# Designing a minibinder against an EthD domain-containing protein

The site on this EthD domain-containing protein from Neoarthrinium moseri poses a problem of mixed chemistry. Its largely helical surface interleaves aliphatic and aromatic side chains with acids and bases, so a binder has to cover the nonpolar patches while accommodating the charges beside them. All structures and binding outcomes here come from a prediction model, and none has been measured experimentally.

Target sequence: MSKLERVLRLAGTYRRSENLSEKQFYEYISGRHGVECAKIHAKYGVLKYQMAFNTASMRALADSMRISYRMDDHDVEIEYYFKDAAALVALSADKDFQALHIECLPYVQINKSTATMTWIEVYVDNGELVNISSEGKSLQPSFEEQSSVEPALPVANYHDDAGNA

Starting binder, 86 residues: MKEEEKKKLMEIHIEWIEGFIKEAKEEYGISDEEAEELEKLLLQLANAINNDDPKAKEIRSELADKLAELYEKYGLNVMTMAAERR

The predicted pose of the binder on its target:
Amino acid sequence: MSKLERVLRLAGTYRRSENLSEKQFYEYISGRHGVECAKIHAKYGVLKYQMAFNTASMRALADSMRISYRMDDHDVEIEYYFKDAAALVALSADKDFQALHIECLPYVQINKSTATMTWIEVYVDNGELVNISSEGKSLQPSFEEQSSVEPALPVANYHDDAGNA
Amino acid sequence: MKEEEKKKLMEIHIEWIEGFIKEAKEEYGISDEEAEELEKLLLQLANAINNDDPKAKEIRSELADKLAELYEKYGLNVMTMAAERR
Repeated sequence: MSKLERVLRLAGTYRRSENLSEKQFYEYISGRHGVECAKIHAKYGVLKYQMAFNTASMRALADSMRISYRMDDHDVEIEYYFKDAAALVALSADKDFQALHIECLPYVQINKSTATMTWIEVYVDNGELVNISSEGKSLQPSFEEQSSVEPALPVANYHDDAGNA
Repeated sequence: MKEEEKKKLMEIHIEWIEGFIKEAKEEYGISDEEAEELEKLLLQLANAINNDDPKAKEIRSELADKLAELYEKYGLNVMTMAAERR
């Protein structure tokens, strides 16, 4: 039986610094910071790197739809997809990435940021059903396999708040 | 960017830099000389970014080299420093 290869997702939410407008934040984070970071991410084989800006106009749209869930008010969510934790560790140690990380910190209220690190399960990819058998059964792993942390992490000093900008 | 907005953004940079340097000295033990050099680079970068100065790329490259030296010598990893949590 072939096993699905797991994809590691790291996602962070960030709120802009109080003295920044949405436009100032977007222009730096999206057009300048994101471009430079993407080059480094590609060097380390990051599978996907994407930003989702939760603008005031987007929040207003959600309000007009009367969505019953509590809507988050962060300014951006940034997502990274890795083949494994070793790729994440290698990226985090890259000197150019660390310089870019420091550079962006004044733009965000890091104390109001959140992060999640998860194995992902994909069921639809680019409009196509994936990881589902011809009989309509899930090919995703058991909970025990899915929740396991098997790769040895070359840990030096990871902390709970290791979110990336 | 208006001059008033630039001043306020620069104040944010300075406050963050002061906290970062304090942590680097207290938690990682970098020398006063190393702290001064790192602080100077951070201030130069902040100023270049705030003024959309093309020299930001060169300054960032210098900062990256310095951070690599501090990482090798002290284990200083920006991604794990507590100052980020403020």

In the starting model, the binder's first helix lays L9, I12, H13, W16 and F20 along a nonpolar strip of the target formed by I102, L105, P106 and Y107. Its second and third helices and its loops meet more polar ground, including target R32, K95, Q98 and E103. Every mutation is in the binder, and each mutant is built from and compared with the current lead, which at first is the starting design.

## A64D

A64D is predicted to be deleterious. In the current lead, this alanine in the third helix rests against target K95 and D96, whereas the mutant cannot be placed on the target with confidence. An aspartate might pair with the lysine, but it also brings extra bulk and a negative charge next to the target's own aspartate. Either could be the problem, and the mutation is dropped.

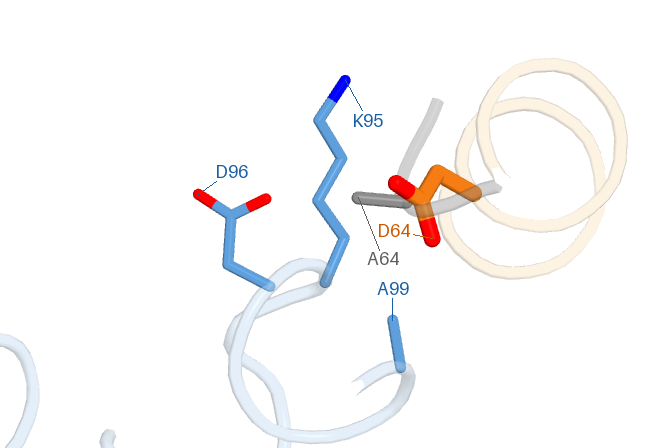
A64D beside target K95, D96 and A99, with the old side chain in gray, the new one in orange and target residues in blue. Each close-up shows one of several predicted models, with close polar atoms joined by dashes; the text counts only contacts that most of the models share.

## M1S/A64K

The double mutant M1S/A64K scores below the current lead. Binder M1 has no consistent contact with the target, while A64 again gives up its place against target K95 and D96 in a complex too uncertain to interpret. The two mutations are not separated. Still, mutants with either charge at position 64 fare poorly, which suggests that this spot prefers a small, neutral side chain.

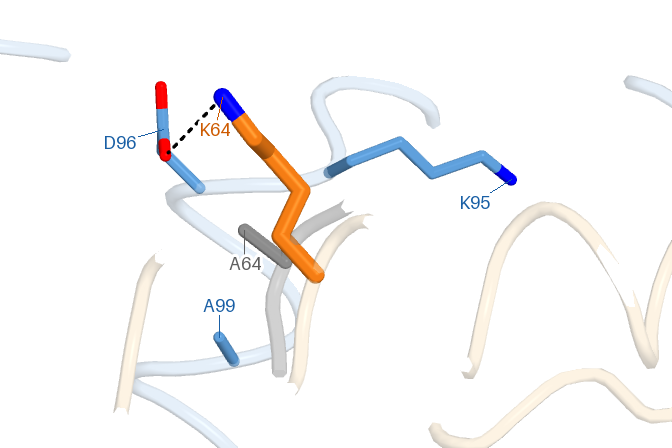
A64K with target K95, D96 and A99.

## E84F

E84F is predicted to be neutral. The glutamate, in a loop near the binder's C terminus, lies against target L105 and I110, and the phenylalanine touches the same residues. An aromatic ring looks the more natural partner for aliphatic side chains, yet it brings no evident benefit, perhaps because this end of the chain contributes little. E84 stays.

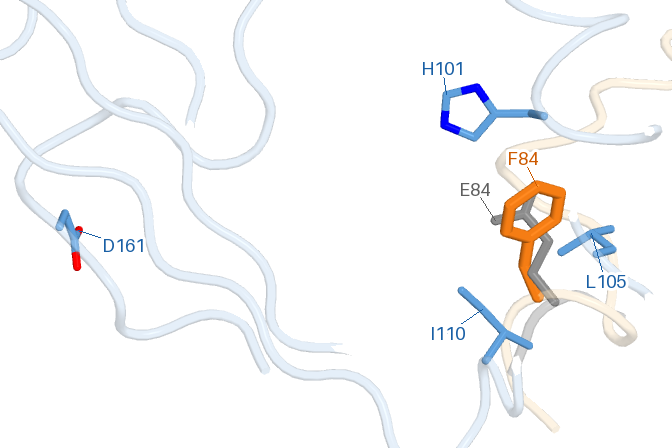
E84F with target H101, L105, I110 and D161.

## R60K

R60K keeps the positive charge and is predicted to be deleterious. From the third helix, the arginine leans on target L100 and forms a salt bridge with target E103. With lysine, no reliable binding mode emerges. Charge alone appears insufficient, and the longer reach and broad hydrogen-bonding edge of arginine may be what this position needs.

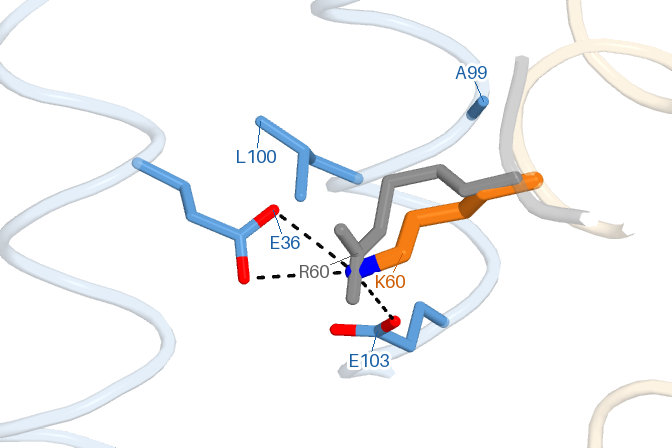
R60K with target E36, A99, L100 and E103.

## I49Y/N77T

I49Y/N77T scores far below the current lead. Binder I49, in the second helix, fits against target Y28, E103 and Y107, and the loop residue N77 hydrogen-bonds to target Q98. The mutant's placement is too doubtful to show what replaces these contacts. Tyrosine may crowd the space beside the target's rings, or threonine may fall short of the glutamine, but the loss cannot be assigned to either. Both are discarded.

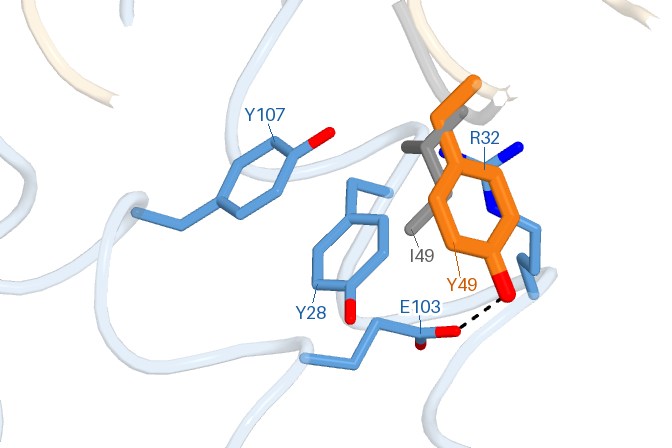
I49Y with target Y28, R32, E103 and Y107.

## D65S

With D65S, the score is essentially unchanged. The aspartate in the third helix forms a salt bridge with target K95, and the serine makes no lasting contact. Meanwhile, binder Y71 comes to rest against that lysine. The salt bridge may be worth little, or the new packing may compensate for it. The current lead keeps D65.

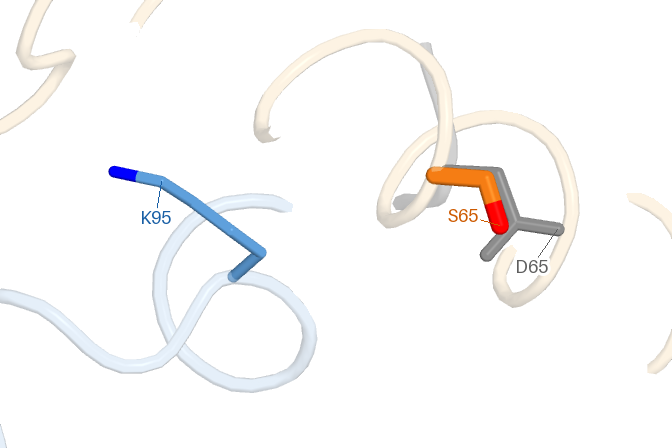
D65S with target K95.

## Y71E

Y71E is predicted to be beneficial. The tyrosine, farther along the third helix, only grazes target Q98, whereas the glutamate lies along target K95 and forms a salt bridge with it. Binder D65 loses its own bridge to that lysine, and binder M79 gains contact with target Q98. The likely advantage is that a barely used ring gives way to an acid well placed for the target's positive charge. This mutant becomes the current lead.

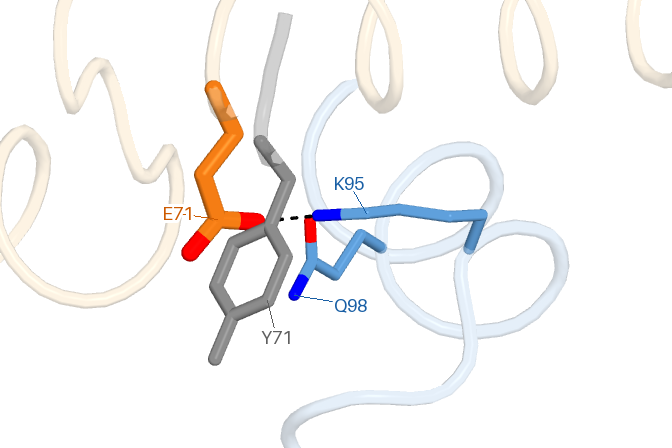
Y71E with target K95 and Q98.

## R60A

R60A scores below the current lead. The packing on target L100 and the salt bridge to target E103 both disappear, leaving the alanine touching target A99, and the binder shifts. Binder D65 regains target K95 and binder L67 meets target I102. However, binder I12 leaves target P106, binder L63 leaves target A99, and the backbone hydrogen bond between binder I49 and target R32 breaks. Together with R60K, this suggests that the arginine helps hold the whole binder in register, and it is retained.

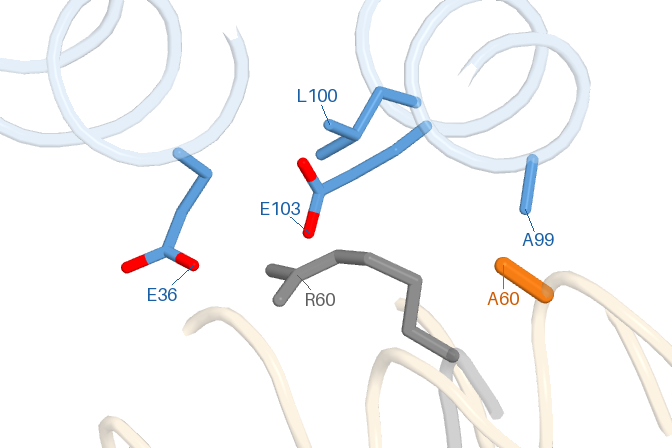
R60A with target E36, A99, L100 and E103.

## L45M

The conservative mutation L45M is predicted to be deleterious. Leucine and methionine both sit against target E103 from the second helix. The differences appear in the third helix, where binder A64 loses target D96 and binder L67 loses target Q98. These contacts do not clearly explain the result, although branched leucine may support the local packing better than a flexible methionine. L45 stays.

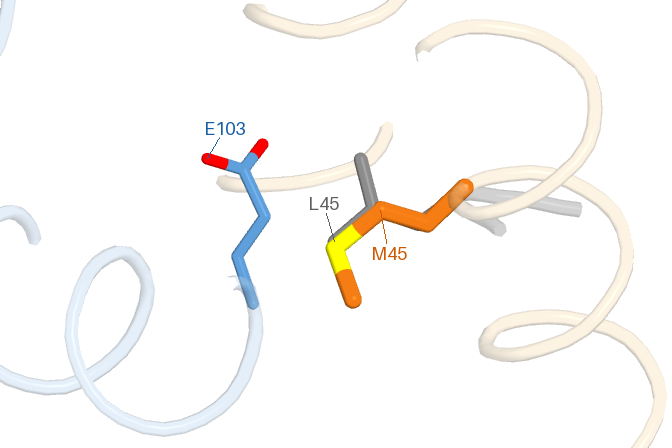
L45M with target E103.

## E5L

E5L scores below the current lead. The glutamate, early in the first helix, only brushes target Q24, while the leucine settles against target N19 and L20 and the binder moves. Binder K8 now meets target N19, binder L9 meets target P106, and binder H13 hydrogen-bonds to the backbone of target I102. In exchange, binder I12, H13 and W16 lose target N19, Y107 and P106, respectively. The new nonpolar contact seems to draw the helix out of a more favorable position, and the mutation is not kept.

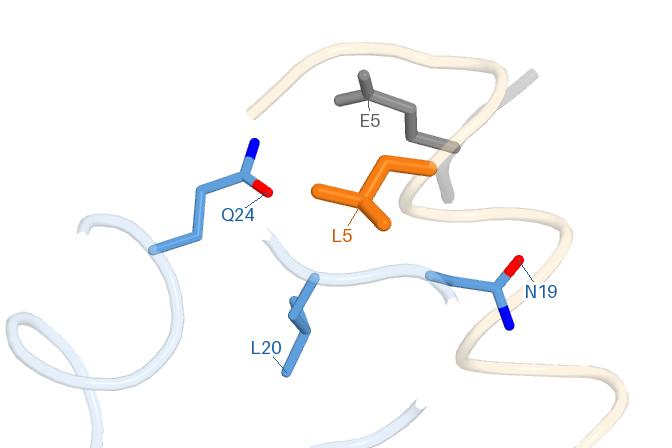
E5L with target N19, L20 and Q24, showing the old binder laid onto the new pose.

## E71D

Shortening the acid with E71D is predicted to be neutral. Aspartate preserves the salt bridge to target K95 but not the glutamate's packing against it, and binder L67 loses touch with target Q98. Since the two acids perform alike and tyrosine less well, charge probably matters more than length here. The current lead retains E71.

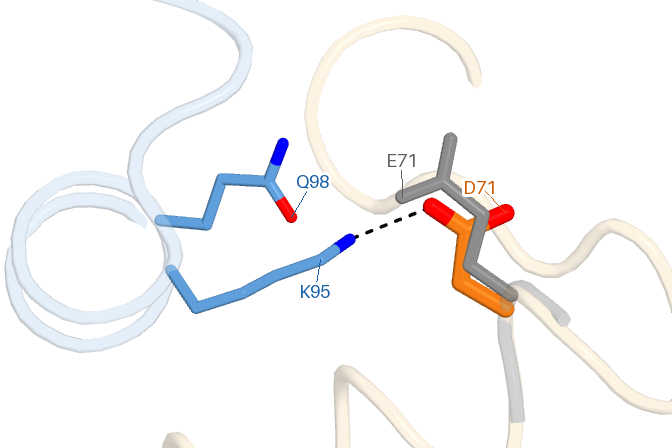
E71D with target K95 and Q98.

## L45Y/M79Q

L45Y/M79Q is predicted to be strongly deleterious. The tyrosine keeps leucine's contact with target E103 and adds a hydrogen bond to it, but binder R60 switches its salt bridge from that glutamate to target D96. In the loop, M79 covers target F97, Q98 and H101, whereas glutamine reaches only H101. Binder F20 also loses target I102, and binder I49 loses target Y28. Competition for the target's glutamate and thinner loop packing are both plausible causes, and this mutant cannot distinguish them. Neither mutation is carried forward.

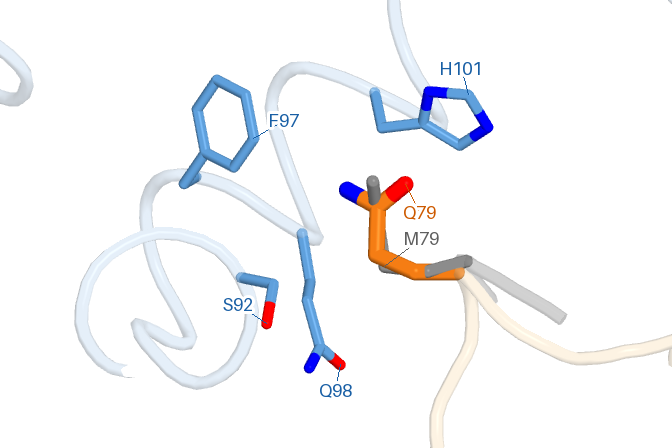
M79Q with target S92, F97, Q98 and H101.

## M79Y

M79Y scores above the current lead. The tyrosine keeps methionine's contacts with target Q98 and H101, trades target F97 for S92, and hydrogen-bonds to the backbone of that serine. Binder A64 loses target D96 and binder L67 loses target Q98, as they do in L45M, so those losses alone need not be costly. A broad ring with a polar tip plausibly suits this partly polar surface, offering more packing area than glutamine and a hydrogen-bond donor that methionine lacks. The mutant takes over as the current lead.

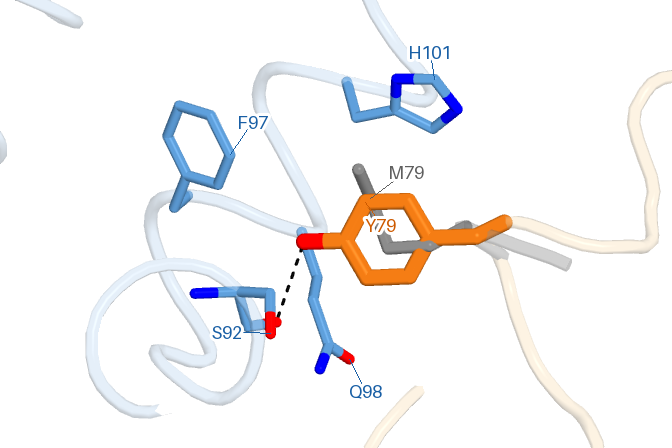
M79Y with target S92, F97, Q98 and H101.

## A68V/T80N

A68V/T80N is predicted to be beneficial. Valine in the third helix rests on target K95, as alanine does, with more nonpolar surface to offer the lysine's carbon chain. In the loop, T80 has no persistent contact, and asparagine only skims target Y158 and D160. Elsewhere, binder D52 gains packing against target R32, and binder V78 against target H101. A slightly closer fit overall may explain the gain, but neither mutation is tested alone. Both enter the current lead.

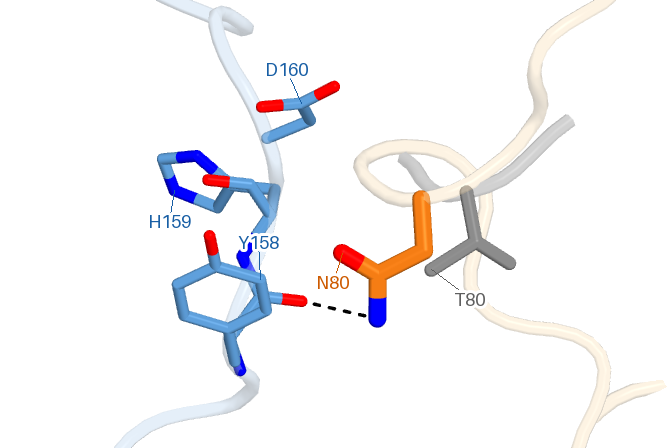
T80N with target Y158, H159 and D160.

## L45H/D52E

L45H/D52E falls far below the current lead. Histidine stays against target E103 and adds a hydrogen bond to it. The loop residue D52 both packs against target R32 and forms a salt bridge with it, whereas the longer glutamate scarcely reaches it. Binder R60 picks up a contact with target A99. The lost bridge, the polar ring at position 45, or both could be responsible. As in L45Y/M79Q, a new hydrogen bond to target E103 does not rescue the mutant, and both mutations are rejected.

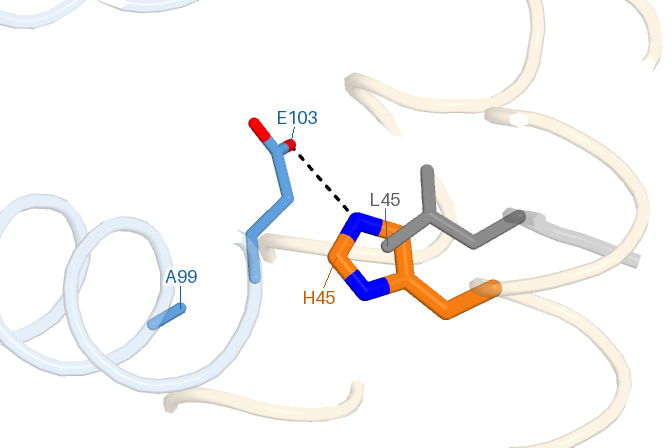
L45H with target A99 and E103.

## The final design

The best design carries A68V/Y71E/M79Y/T80N. It scores far above the starting binder, and its interface is predicted with confidence.

Final sequence: MKEEEKKKLMEIHIEWIEGFIKEAKEEYGISDEEAEELEKLLLQLANAINNDDPKAKEIRSELADKLVELEEKYGLNVYNMAAERR

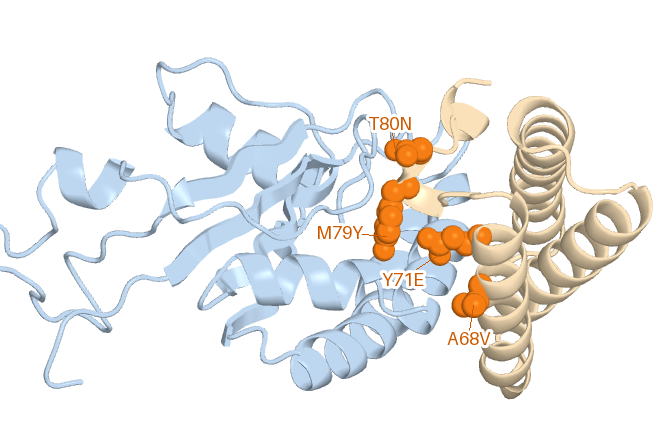
The whole final complex, with the target in pale blue, the binder in pale orange and the side chains that differ from the start as orange spheres.

## What this target wants from a binder

The predictions favor keeping the first helix seated on the target's nonpolar strip, with binder W16 across target I102, L105 and P106, supported by binder L9, I12, H13 and F20. These positions are never mutated, so their role is inferred from contacts. Around target E103, the preferred arrangement is leucine at binder position 45, isoleucine at 49 and arginine at 60, which in the final model also bridges to target E36. Aspartate at binder position 52 pairs with target R32. The evidence for I49 and D52 comes only from double mutants.

Near target K95, the predictions favor alanine at binder position 64, accommodate valine at 68 and prefer an acid to tyrosine at 71. In the final model it is binder D65, rather than E71, that bridges to this lysine, so the exact pairing is uncertain. Binder V78 covers target Q98, H101 and I102, and tyrosine is favored at position 79, where it packs broadly and hydrogen-bonds to the backbone of target S92.

The changes predicted to be worth avoiding are a charged side chain at binder position 64, a shorter one at 60, methionine or possibly a polar ring at 45, and leucine at 5. On this surface, a new contact seems to help only when the surrounding fit survives it.